Q: How does a small helical protein get a grip on a site made mostly of loops, where charged arginines lie beside a tryptophan, a leucine and exposed backbone? That is the problem posed by this bacterial glutathione peroxidase.

The target sequence is: MERIEGGKERLDKHKGKVVLMVNTASRCGLTPQYEALEKLYREHKDNGFVVLGFPANDFRNQEPGTNEEILEFCRQRFDVTFPLFARISVLGEDAHPLFKRLAAQPEPIGGEPRWNFTKFLVDRQGRVVARFEPGVRPDDERLTSKVEELLATSPTQTSGQGS

The starting minibinder, 84 residues long, is: SRKKKIIAIMLEMALEFIKKGEPEKFDPETVEKEFTDDEDIDFGIDIMFVIQDIFERRFGNFNNYEKVLKNREKILEELVKIFA

A: It has to cover the nonpolar surfaces while finding partners for the polar groups it takes out of water. Every effect described here rests on a computed assessment of a predicted interface, so neither structures nor outcomes are measured. Each candidate is compared with the baseline, the best design up to that point.

Q: What does I41V do? Binder Ile41, in helix 3, only grazes target Arg60.

A: Predicted affinity is essentially unchanged, so the starting design remains the baseline. Val41 rests against Arg60, and binder Asp46 picks up a contact with target Leu30. Both side chains are branched and nonpolar, and the extra carbon of isoleucine seems to matter little here.

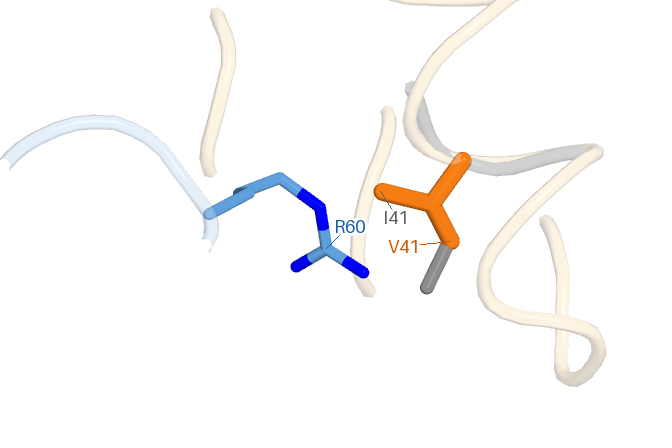
I41V beside target Arg60, with the old binder overlaid on the new pose, the old side chain gray, the new one orange and target residues blue. Here and below, any dashes link polar atoms that lie close in one sampled model; some don't hold up in repeat predictions, and the text doesn't count them.

Q: In helix 4, binder Phe83 lies against target Gly29 and Leu30. What happens with F83V?

A: This candidate is a poorer predicted binder and is set aside. Val83 makes no consistent contact with the target, probably because it is too short to reach the loop that the phenyl ring covers.

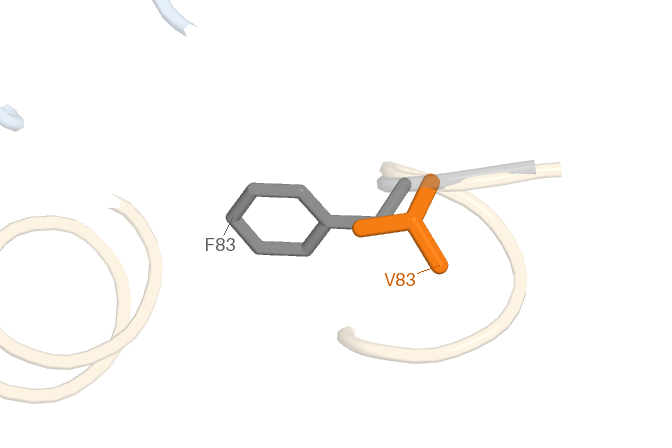
F83V, with the old binder overlaid on the new pose and no target residue near enough to be drawn.

Q: Binder Asp53, in helix 3, touches target Glu133, with their negative charges close together. How does D53A fare?

A: Predicted affinity rises sharply, and this candidate becomes the baseline. Ala53 settles against target Gly135 and Val136, and binder Asp46 gains contact with target Leu30. The likely explanation is that removing the carboxylate relieves repulsion, while the small methyl group fits close to the loop without needing a polar partner.

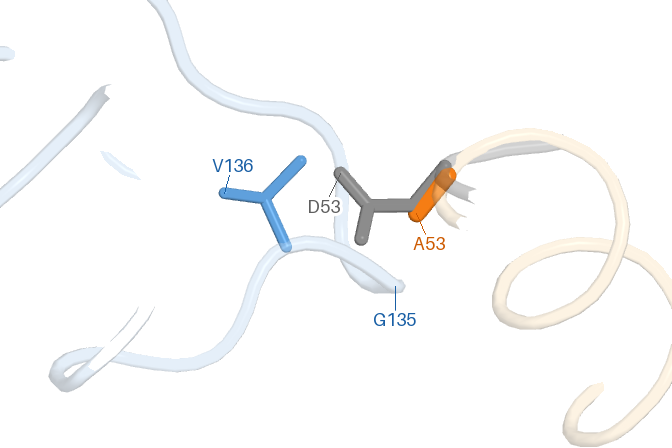
D53A with target Gly135 and Val136, the old binder overlaid on the new pose.

Q: With Ala53 in place, binder Phe49 in helix 3 contacts target Arg114, Trp115 and Pro134. What about F49Y?

A: The mutation is predicted to destabilize the complex, so phenylalanine stays. Tyr49 keeps those neighbors and adds a hydrogen bond to the backbone of Arg114, so the contacts alone don't explain the loss. One possibility is that taking the hydroxyl out of water costs more than the new bond repays.

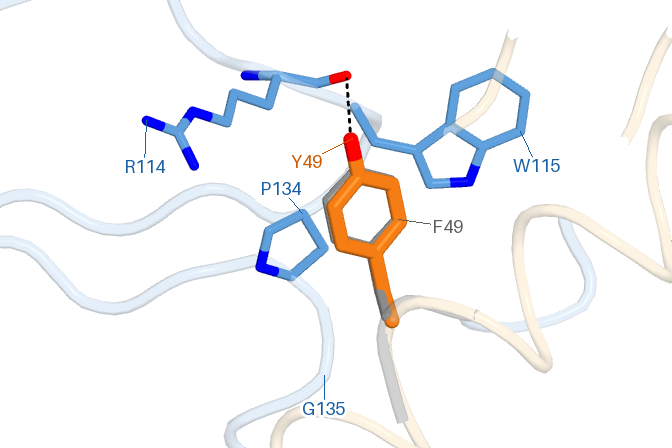
F49Y among target Arg114, Trp115, Pro134 and Gly135.

Q: And F49L, which puts an aliphatic side chain in place of that same ring?

A: It is expected to be a much weaker binder and is dropped. Leu49 still meets target Trp115 and Pro134, but no longer Arg114. Elsewhere, binder Asp42 loses its hydrogen bond to target Gln62, and binder Asp46 loses its hydrogen bond to Trp115 and its contact with target Leu30. The broad, flat ring may help seat the whole helix.

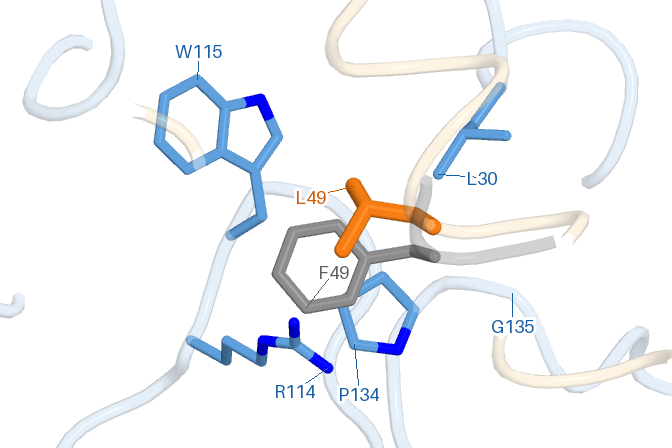
F49L with target Leu30, Arg114, Trp115, Pro134 and Gly135.

Q: Binder Ile82, in helix 4, touches target Gly135 in the starting design but has no regular partner on the target in the baseline. What does I82E do?

A: It gives a better predicted binder, so the baseline now carries both D53A and I82E. Glu82 only brushes target Arg137, which is too little to explain the gain securely. Longer-range attraction to that arginine may help, as may placing a polar group where isoleucine has no target surface to cover.

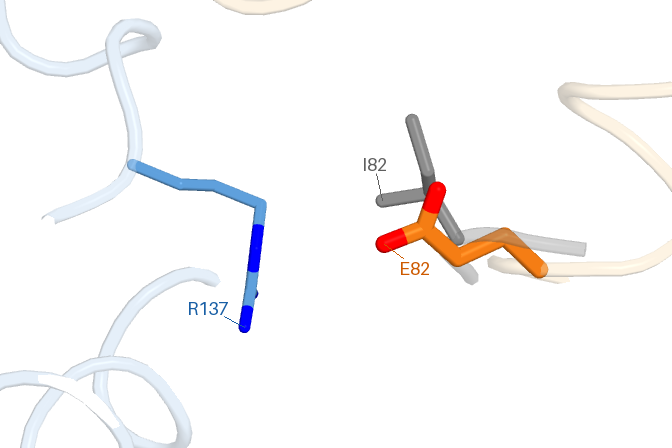
I82E near target Arg137.

Q: On this baseline, binder Phe49 still sits against target Arg114, Trp115 and Pro134. How does F49Y behave alongside Glu82?

A: Predicted affinity falls again, and the mutation is not kept. Tyrosine makes the same contacts and the same bond to the Arg114 backbone as before. An added hydrogen bond evidently need not improve a modelled interface.

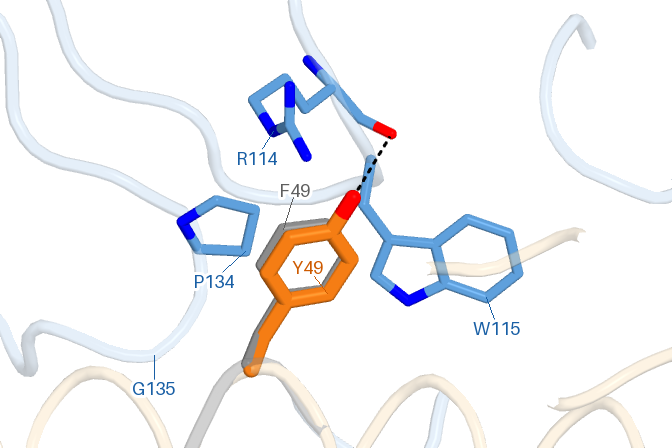
F49Y in the Glu82 background, with target Arg114, Trp115, Pro134 and Gly135.

Q: Binder Asp42, in helix 3, lies against target Arg60, forms a salt bridge with it and hydrogen-bonds to target Gln62. What comes of D42Y?

A: The candidate is expected to be a weaker binder, so Asp42 stays. Tyr42 still leans on Arg60, but the salt bridge and hydrogen bond are gone. Binder Asp38 also loses its salt bridge to Arg60, and binder Ile41 its contact there. A bulky neutral ring appears to disturb the wider arrangement around this arginine.

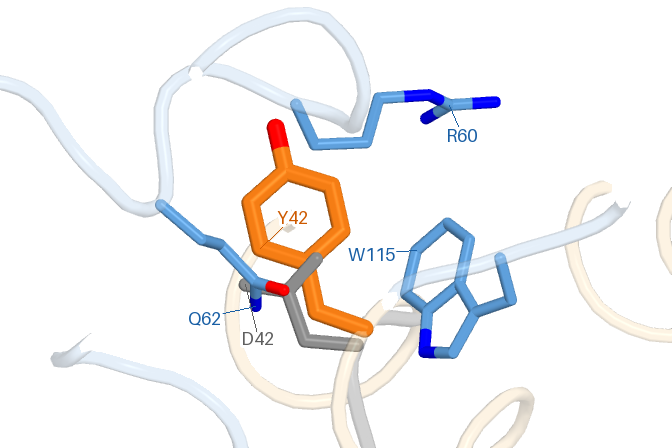
D42Y with target Arg60, Gln62 and Trp115.

Q: One turn along, binder Asp46 touches target Gly29 and Leu30 and hydrogen-bonds to the Gly29 backbone and to target Trp115. What is the effect of D46E?

A: It is predicted to destabilize the complex severely, and the baseline stands. Glu46 remains against Gly29 and Leu30 but makes neither hydrogen bond. Since the charge is the same, geometry is the probable cause: an extra methylene moves the carboxylate out of line with its donors.

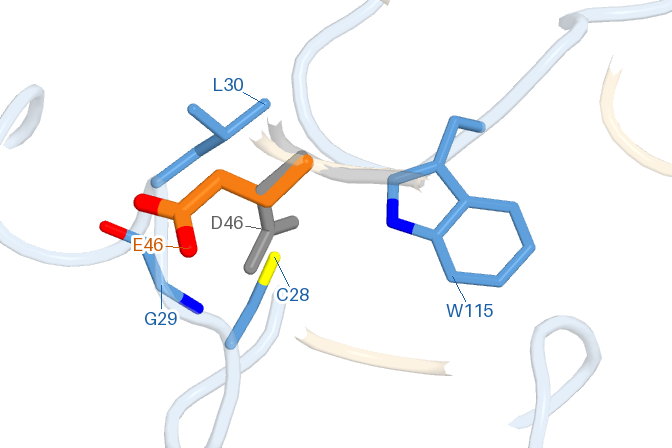
D46E with target Cys28, Gly29, Leu30 and Trp115.

Q: What about F49L with Glu82 present, replacing the ring that meets target Arg114, Trp115 and Pro134?

A: Once more it is a far poorer predicted binder and is discarded. This time leucine keeps all those neighbors, and binder Arg57 gains a salt bridge with target Glu141, though binder Asp42 again loses its bond to target Gln62. Losing Arg114 therefore cannot explain both leucine results. Taken with tyrosine, they suggest that this spot suits a flat ring with no polar tip.

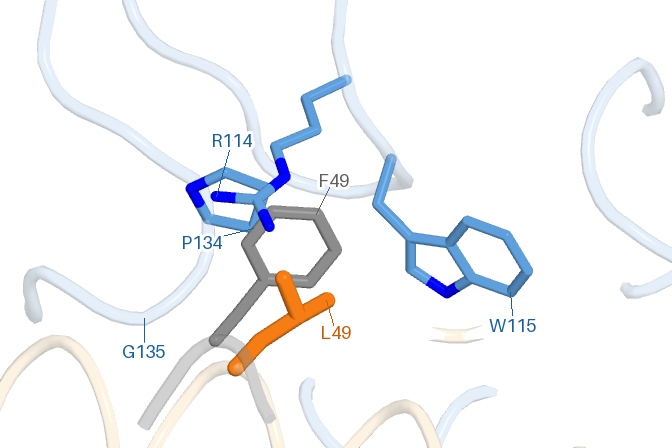
F49L in the Glu82 background, with target Arg114, Trp115, Pro134 and Gly135.

Q: Binder Glu56, in helix 3, pairs with target Arg114 in the starting design but forms a salt bridge with target Arg142 in the baseline. What does E56D change?

A: Predicted affinity holds about level, and Glu56 is retained. The shorter Asp56 only just reaches Arg142. That salt bridge may contribute little, or a nearby negative charge may be enough.

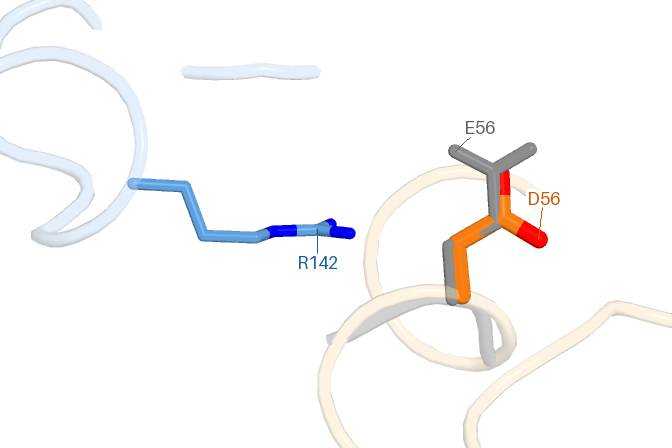
E56D near target Arg142.

Q: Binder Met48, also in helix 3, makes only glancing contact with target Arg114. How does M48G turn out?

A: This candidate is expected to be a far weaker binder and is not carried forward. Its placement on the target is too uncertain for contacts to be assigned. Glycine makes a backbone more flexible and tends to weaken helices, so it may unsettle the helix that carries most of the interface.

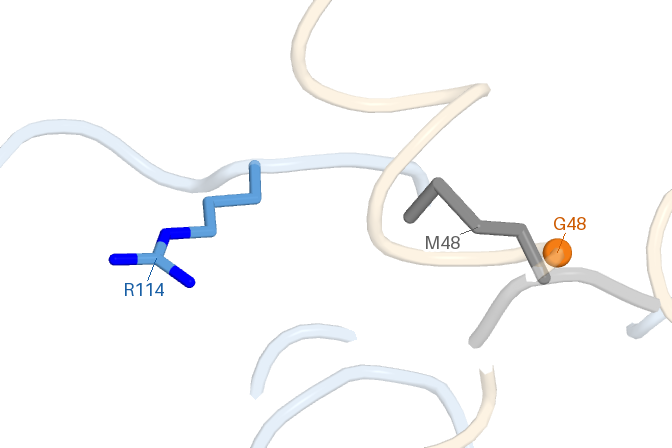
M48G with target Arg114.

Q: Over in helix 2, binder Glu32 forms a salt bridge with target Arg60. What happens with E32W?

A: Predicted affinity falls steeply, leaving the baseline as it is. Trp32 hardly meets Arg60. The cause could be the lost charge or the added bulk, and this candidate alone cannot separate them.

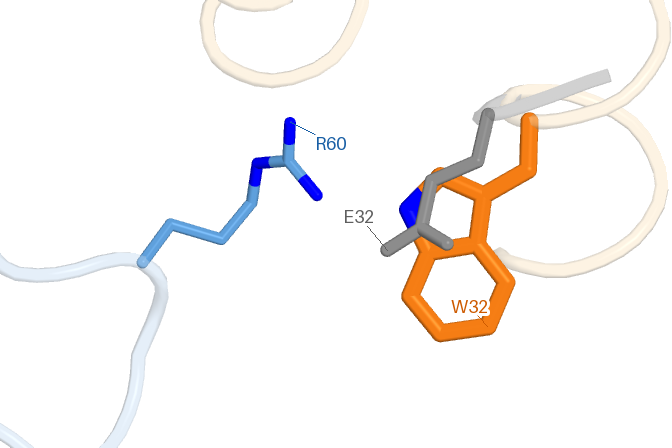
E32W near target Arg60.

Q: Back at binder Met48, with its light touch on target Arg114, what does M48A do?

A: It is predicted to leave the complex about as stable as before, and methionine stays. Ala48 has no lasting contact with the target, so the long side chain looks dispensable. Because alanine favors helices, this supports the idea that the trouble with glycine lies in the backbone.

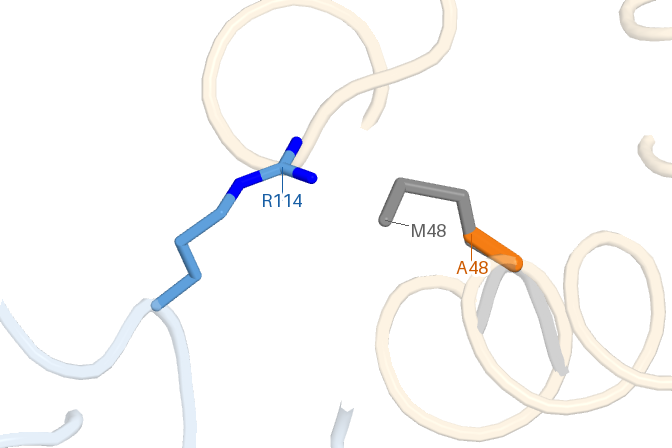
M48A with target Arg114.

Q: And E32A, which replaces the binder glutamate paired with target Arg60 by a small side chain?

A: That makes a much poorer predicted binder, so Glu32 is kept. Ala32 has no consistent target contact, and binder Asp38 loses its salt bridge with Arg60. A new one between binder Asp27 and target Arg114 does not compensate. With both large and small neutral replacements faring badly, the missing carboxylate is the likeliest common cause.

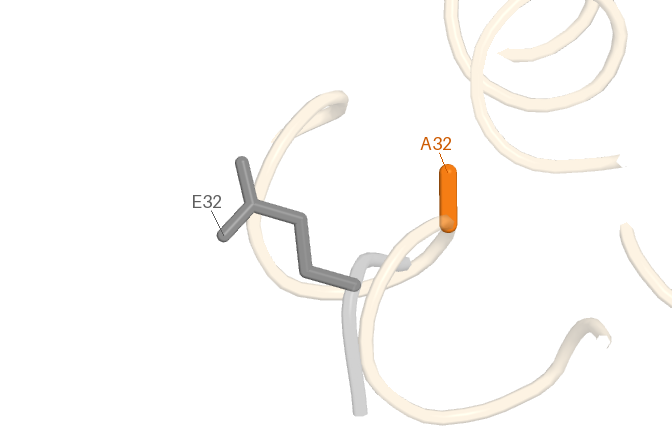
E32A, with the old binder overlaid on the new pose and no target residue near enough to be drawn.

Q: Which design comes out best overall?

A: The one carrying D53A and I82E, which is a far better predicted binder than the starting design and has a confidently modelled interface.

Its sequence is: SRKKKIIAIMLEMALEFIKKGEPEKFDPETVEKEFTDDEDIDFGIDIMFVIQAIFERRFGNFNNYEKVLKNREKILEELVKEFA

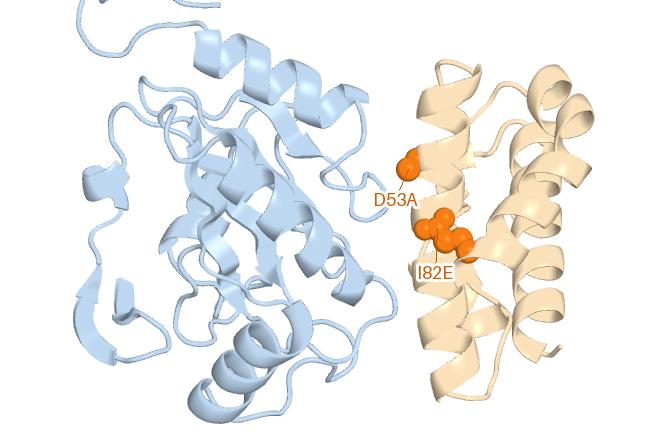
The whole final complex, with the target pale blue, the binder pale orange and the D53A and I82E side chains as orange spheres.

Q: What does this target want from a binder, then?

A: The predictions favor a steady helix with acidic groups on either side of a nonpolar center. Binder Glu32, Asp38 and Asp42 gather around target Arg60, and Asp46 has the length to hydrogen-bond with the target's Gly29 backbone and Trp115. Binder Ile45 and Phe49 cover that tryptophan, with phenylalanine preferred to tyrosine or leucine at 49. Farther along, a small neutral residue at 53 fits against target Gly135 and Val136, while binder Glu56 and Arg57 pair with target Arg142 and Asp140, respectively. In helix 4, glutamate is favored over isoleucine at 82 and, in the starting design, phenylalanine over valine at 83.

Binder positions 41, 48 and 56 tolerate valine, alanine and aspartate, respectively. The predictions argue against placing an acid next to target Glu133, removing the acids at binder positions 32 or 42, lengthening Asp46, or putting glycine at 48 in the main binding helix.